The target is small ribosomal subunit protein uS19: MPRSLKKGVFVDDHLLEKVLELNAKGEKRLIKTWSRRSTIVPEMVGHTIAVYNGKQHVPVYITENMVGHKLGEFAPTRTYRGHGKEAKATKKK

The starting binder is a nanobody: QLQLVESGGGLVQAGGSMRLSCAASRNIAGFKMGWHRQAPGKQRELVAKILKYITDYADSVKGRFTISRDNTKNTVYLQMNSLKVEDTAVYYCAARPGIDAEDYWGQGTQVTVSS

Predicted complex (target, then binder):
Amino acid sequence: MPRSLKKGVFVDDHLLEKVLELNAKGEKRLIKTWSRRSTIVPEMVGHTIAVYNGKQHVPVYITENMVGHKLGEFAPTRTYRGHGKEAKATKKK
Amino acid sequence: QLQLVESGGGLVQAGGSMRLSCAASRNIAGFKMGWHRQAPGKQRELVAKILKYITDYADSVKGRFTISRDNTKNTVYLQMNSLKVEDTAVYYCAARPGIDAEDYWGQGTQVTVSS
């Protein structure tokens, strides 16, 4: 267990339970969550978690380098247009 | 089925410490475990919960209480420090084996904090 994950890490209860259930079953189904403040933990790696950004649930594929960050960091709110400059251009303005 | 037996309760002086134990009748690795308490005339409230290594606490006990688990002994602990009269309650151990499962509850153990 990474040392940074032991010190007051918050993970939404239902989210963590769902991740652990799917891991036990060997399944990788889409998980919806509103918990932008949840910290990404190692158990989530390889899952796709759809994180609410105020308008919609943004699917986020969890990789090892994301552990320790908050889910909301990868589902930006308001004017940020996601993963690239082309995404911003296609959304106009 | 799953049986939960709390122990370690009793009378303690304010400012003191106490450790509660919850022994489970079978393997609880992967279960969501928690401690709840019910003071006279009040609703049962969550005190602490643990799932794997992720813990959470009620604001009223944060910094004073620590939940932990020993999966090799199928036991969950609640270390209570700096106890206050307001911590007086029956403390219950709870377990949820999975997201869709019903919660299992122990019979409770009384904690009485005297001033």

The site on the target combines acidic residues (Asp13, Glu17, Glu21, Glu43) with nonpolar ones (Val9, Val11, Leu16, Leu20, Val41, Pro42), alongside His14 and Lys18. Most lie in helices, while the valines lie in loops. The nanobody meets them with its binding loops, CDR1, CDR2 and CDR3, and is numbered sequentially, not by an antibody scheme. Every structure and outcome here is computed, not measured.

If K32T were made, would you call the result a stronger or weaker binder?

Prediction: Weaker. In the starting design, Lys32 of CDR1 forms salt bridges with target Asp13 and Glu17. Threonine is short and uncharged, so it probably cannot replace them, and the variant has no reliable placement.

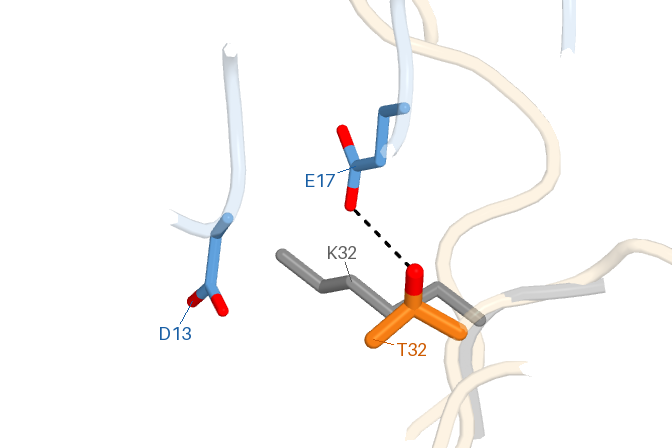
K32T beside target Asp13 and Glu17, with the old side chain gray, the new one orange and target residues blue. Each close-up shows one of several predicted models, with close polar atoms joined by dashes; the text follows the consensus of the predictions, so the two can differ.

Is K49H likely to hurt the interaction with the target?

Prediction: Yes, it likely does. Lys49 in CDR2 rests against target Asp13 and pairs with its charge. The new pose is uncertain, but a shorter, mostly neutral histidine would be a poor substitute.

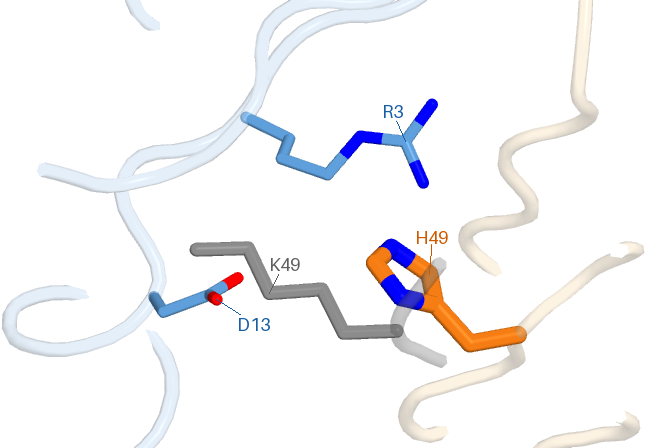
K49H with target Arg3 and Asp13.

Following Y53W, how does the binder compare with the running best?

Prediction: It is expected to bind worse. Tyr53 in CDR2 lies against target Glu43 and hydrogen-bonds to it. Tryptophan yields no dependable pose, perhaps because it is bulkier and lacks the hydroxyl.

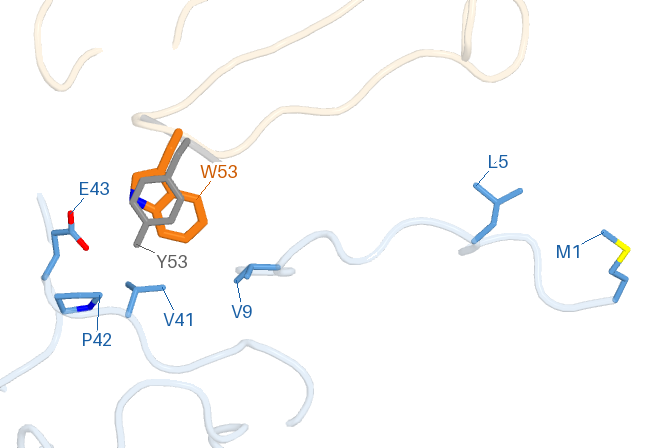
Y53W with target Val41, Pro42 and Glu43.

Would R96N make the binder better?

Prediction: Probably not; it looks worse. Arg96 in CDR3 forms salt bridges with target Asp13 and Glu17. Asparagine has neither its reach nor its charge, which may be why this design is not placed with confidence.

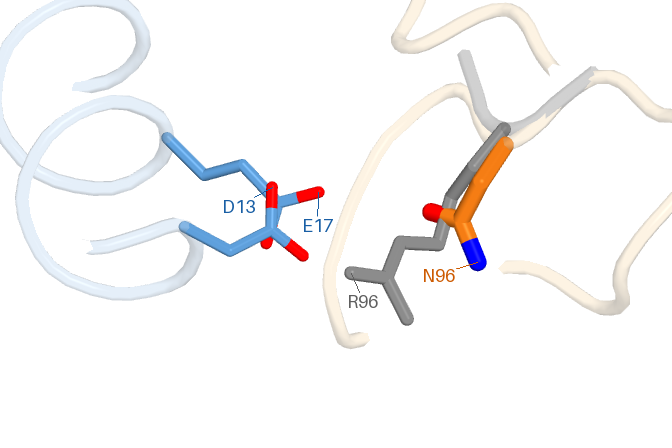
R96N overlaid on the earlier pose, with target Asp13 and Glu17.

With L51D, would you expect a stronger or weaker binder?

Prediction: Weaker. Leu51 in CDR2 nestles against target Leu16, Glu17 and Leu20. Although the variant's pose is unresolved, aspartate would presumably bring a negative charge against nonpolar side chains and another acid.

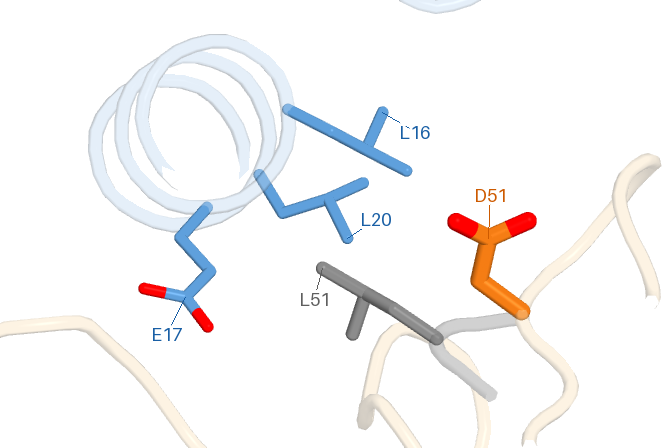
L51D with target Leu16, Glu17 and Leu20.

Could you say whether I54W is likely to hurt the interaction?

Prediction: Yes, it likely hurts it. Ile54 in CDR2 makes hydrophobic contact with target Val11 and Leu16. Tryptophan is also hydrophobic but may be too large here, and no clear binding arrangement emerges.

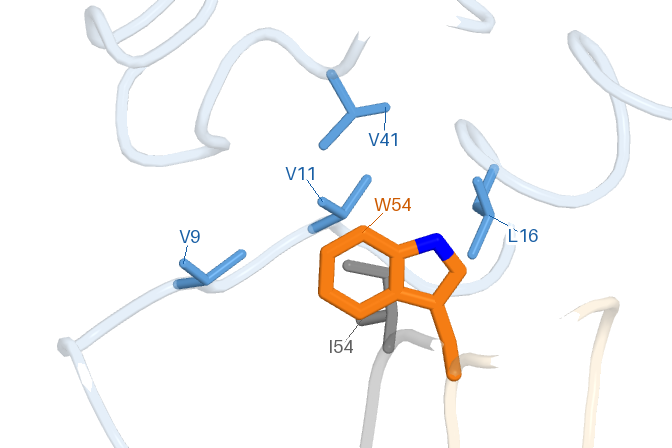
I54W with target Val9, Val11, Leu16 and Val41.

After Y53K, how does the design compare with the running best?

Prediction: It fares worse. Lysine might seem a natural partner for target Glu43, but the swap removes the ring and hydroxyl that the binder's Tyr53 offers that residue. With no trustworthy pose, we can only infer that charge does not make up for them.

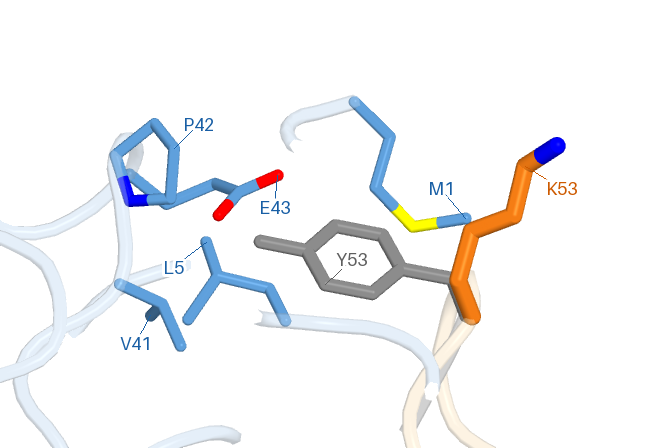
Y53K overlaid on the earlier pose, with target Val41, Pro42 and Glu43.

Would K52W improve the binder?

Prediction: Probably not; it looks worse. Lys52 in CDR2 both leans on target Leu20 and forms a salt bridge with Glu43. Tryptophan could supply nonpolar surface but not the charge, a plausible cost, though its placement is uncertain.

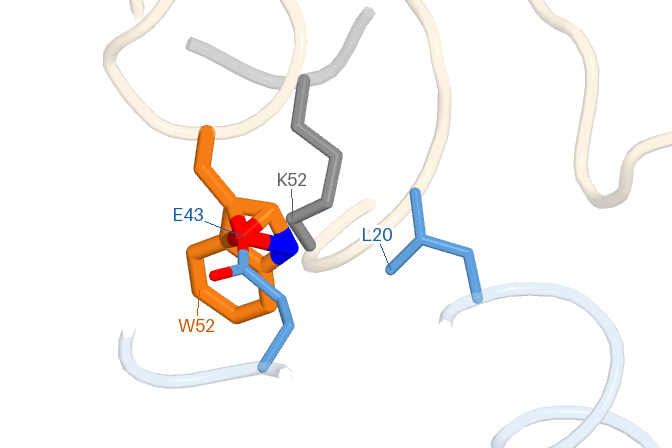
K52W with target Leu20 and Glu43.

If R96A were made, would the binder be stronger or weaker?

Prediction: Weaker. Alanine cannot form the arginine's salt bridges to target Asp13 and Glu17, and the complex has no convincing pose. Together with R96N, this suggests that a long, positive side chain matters here.

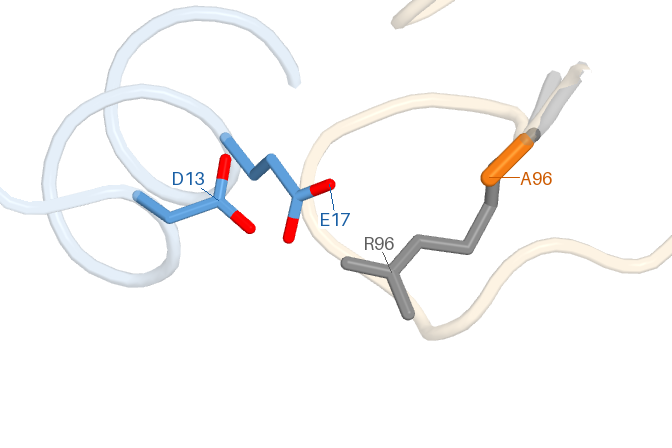
R96A overlaid on the earlier pose, with target Asp13 and Glu17.

Is I99P likely to hurt the interaction?

Prediction: No, it should actually help. Ile99 in CDR3 lies along target His14, Glu17, Lys18 and Glu21. Proline keeps all but Glu21, and some CDR2 packing is lost too, so the contacts do not explain the gain. Proline may stiffen the loop in a useful shape. This design replaces the start as the running best.

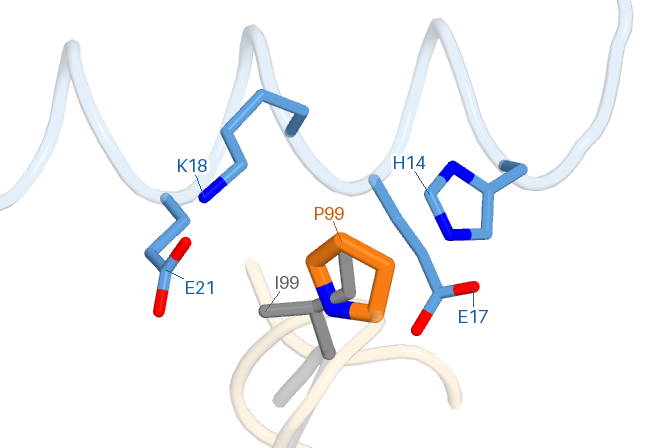
I99P with target His14, Glu17, Lys18 and Glu21.

Following G98F, how does the binder compare with the running best?

Prediction: It is expected to bind far worse. Gly98 in CDR3 only grazes target Glu17 and Glu21, and phenylalanine leaves no credible pose. There may be no room for a ring, or the loop may need backbone angles that favor glycine.

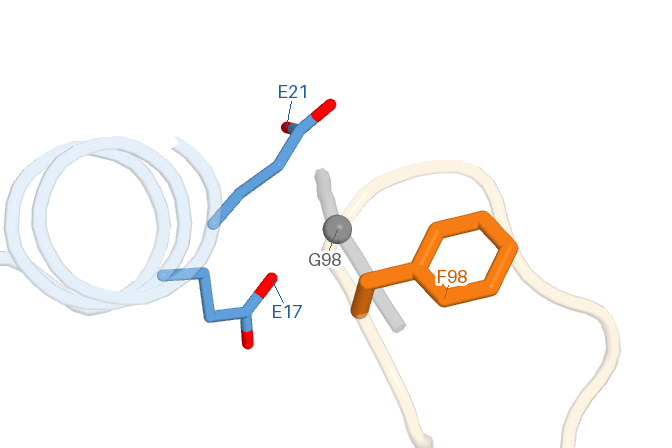
G98F with target Glu17 and Glu21.

Would G30T make the binder better?

Prediction: Probably, yes. Position 30 in CDR1 just brushes target Leu20, before and after. Elsewhere, binder Lys49 and Tyr53 regain packing against target Asp13 and Glu43 respectively, while binder Lys52 loses its packing against Glu43. The benefit may therefore be indirect. G30T joins I99P in the running best.

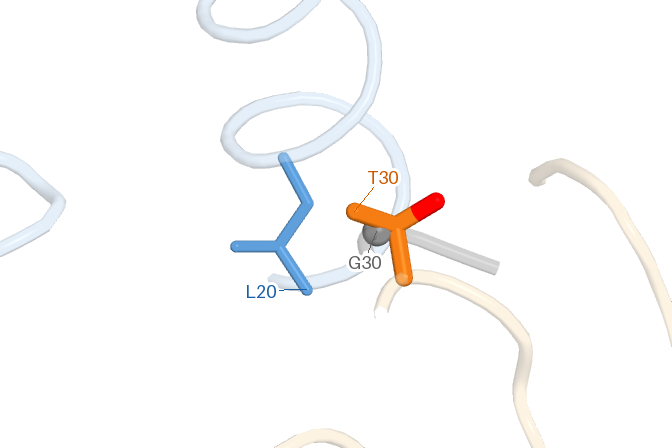
G30T with target Leu20.

Would you call the result of R96K a stronger or weaker binder?

Prediction: Weaker. In the running best, Arg96 pairs with target Glu17, and lysine keeps that salt bridge. Binder Lys32 gains one to Glu17, while binder Tyr53 loses contact with target Leu5. These shifts give no clear explanation, but charge alone seems insufficient at position 96.

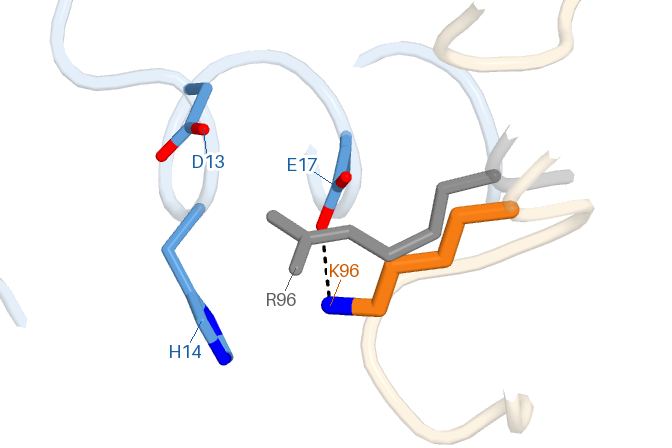
R96K with target Asp13, His14 and Glu17.

Do you expect L51I to hurt the interaction?

Prediction: No, it should help. Leucine here touches target Asp13, Leu16, Glu17 and Leu20, and isoleucine keeps all but Leu20. Binder Lys52 regains packing against target Glu43, while binder Tyr53 loses target Leu5. Branching nearer the backbone may fit this helix better, though the contacts do not settle it. L51I is carried forward.

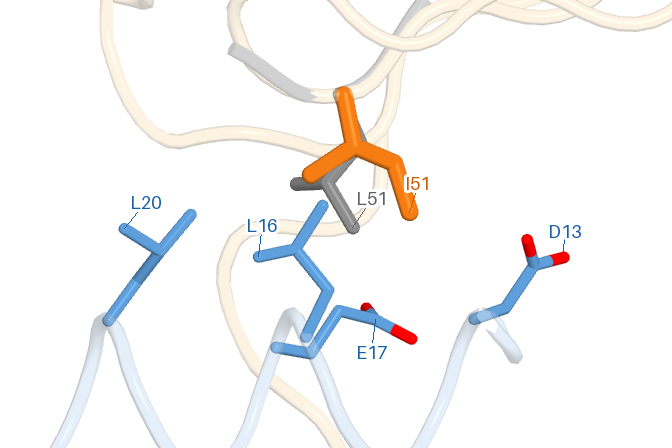
L51I with target Asp13, Leu16, Glu17 and Leu20.

With P99H, how does the binder compare with the running best?

Prediction: Its modelled binding is worse. Binder Pro99 now sits against target His14, Glu17, Lys18 and Glu21. Histidine still packs against Glu17 and Lys18, and makes a backbone hydrogen bond to His14 and a hydrogen bond to Glu21. These apparently do not repay the loss of proline's shape or rigidity.

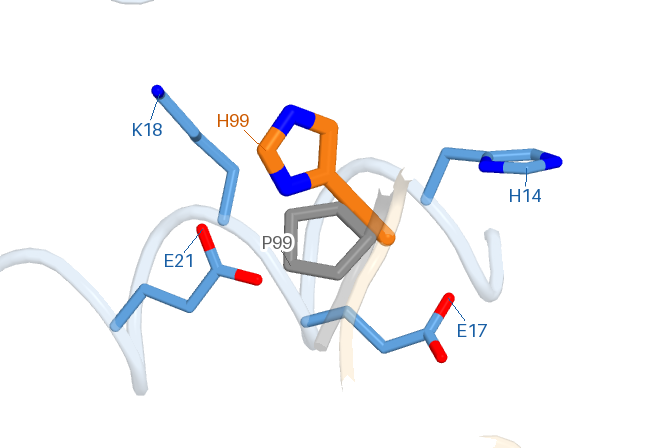
P99H with target His14, Glu17, Lys18 and Glu21.

Would Y53F give a better binder?

Prediction: Probably not; it looks worse. Removing only the hydroxyl costs both the hydrogen bond and the packing with target Glu43, and the ring rests on target Val41 instead. This points to the hydroxyl as an important part of tyrosine's fit.

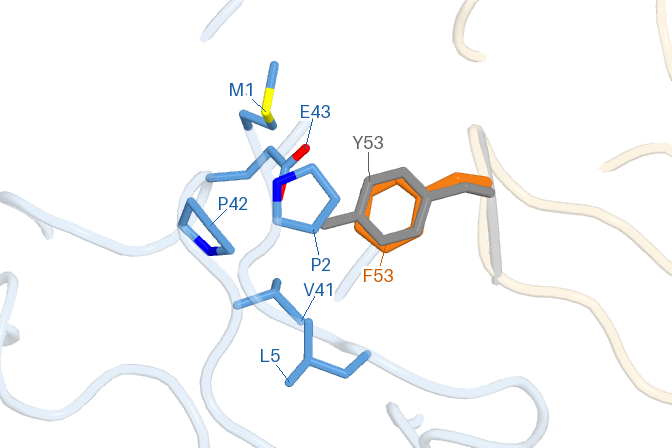
Y53F with target Val41, Pro42 and Glu43.

If P99L were made, would you expect stronger or weaker binding?

Prediction: Weaker. Leucine keeps contact with target His14, Glu17 and Lys18 but loses Glu21. Since isoleucine, histidine and leucine all trail proline, its constrained backbone is a plausible advantage.

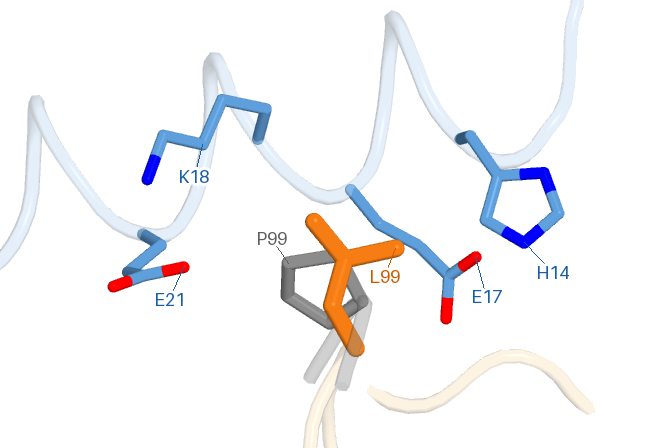
P99L with target His14, Glu17, Lys18 and Glu21.

Is I51D likely to harm the interaction?

Prediction: Yes, and severely. Binder Ile51 sits against target Asp13, Leu16 and Glu17, whereas the aspartate variant cannot be placed reliably. As with L51D, the likely problem is trading hydrophobic contact for a negative charge beside target acids.

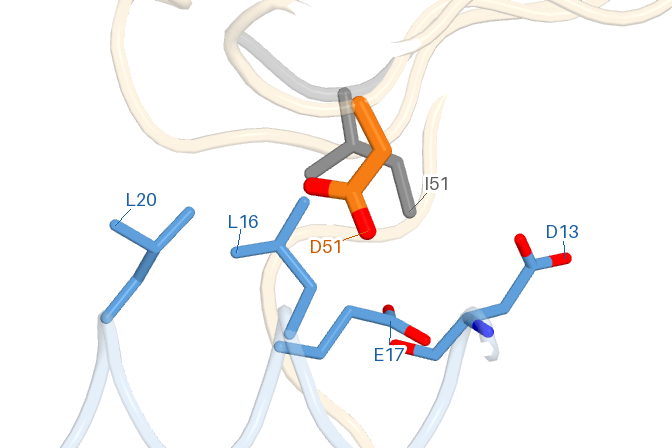
I51D overlaid on the earlier pose, with target Asp13, Leu16, Glu17 and Leu20.

Following Y53V, how does the design compare with the running best?

Prediction: It fares far worse. Tyrosine's hydrogen bond and packing with target Glu43 disappear, and valine makes no consistent contact with the target. It is probably too short to span the gap.

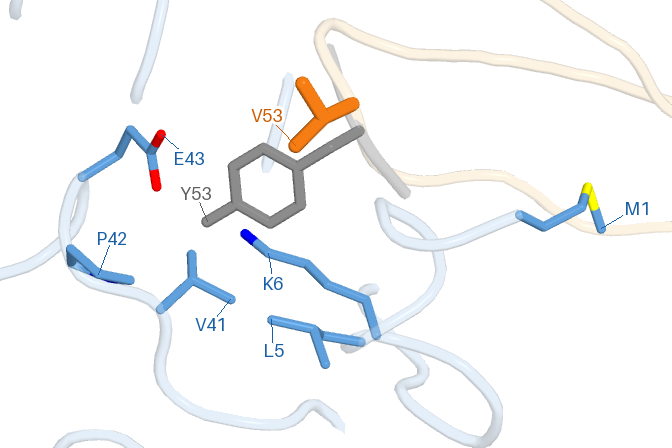
Y53V with target Val41, Pro42 and Glu43.

The best design overall carries G30T, L51I and I99P: QLQLVESGGGLVQAGGSMRLSCAASRNIATFKMGWHRQAPGKQRELVAKIIKYITDYADSVKGRFTISRDNTKNTVYLQMNSLKVEDTAVYYCAARPGPDAEDYWGQGTQVTVSS

It ranks far above the start in the predictions, and its interface is modelled with moderate confidence.

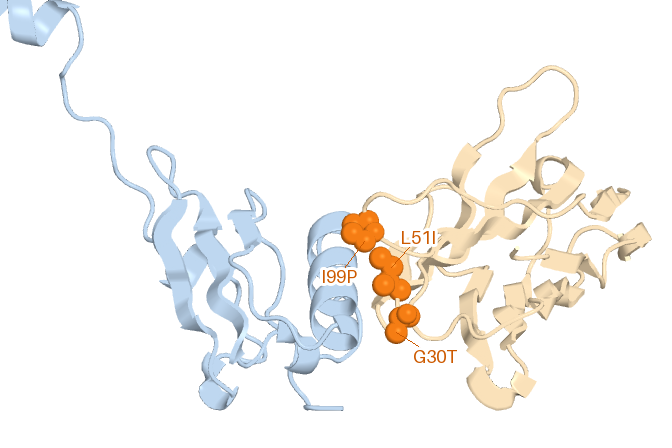
The final complex, with the target pale blue, the binder pale orange and the side chains changed by G30T, L51I and I99P as orange spheres.

Against this target, the predictions favor positive side chains facing the acidic residues: binder Lys32 and Lys49 for target Asp13, binder Lys52 for target Glu43, and binder Arg96, in preference to lysine, for target Glu17. They favor medium-sized hydrophobic side chains around target Leu16, with binder Ile51 on the helix and Ile54 also reaching target Val9 and Val11. At binder position 53, tyrosine does best among the residues tried, offering both packing and a hydrogen bond to target Glu43. Proline is preferred at binder position 99, against the helix from His14 to Glu21, and threonine is preferred to glycine at 30 despite little direct contact.

The predictions argue against removing the binder's positive charges, placing an acid at 51, shortening Tyr53 or dropping its hydroxyl, and introducing tryptophan at 52, 53 or 54 or phenylalanine at 98.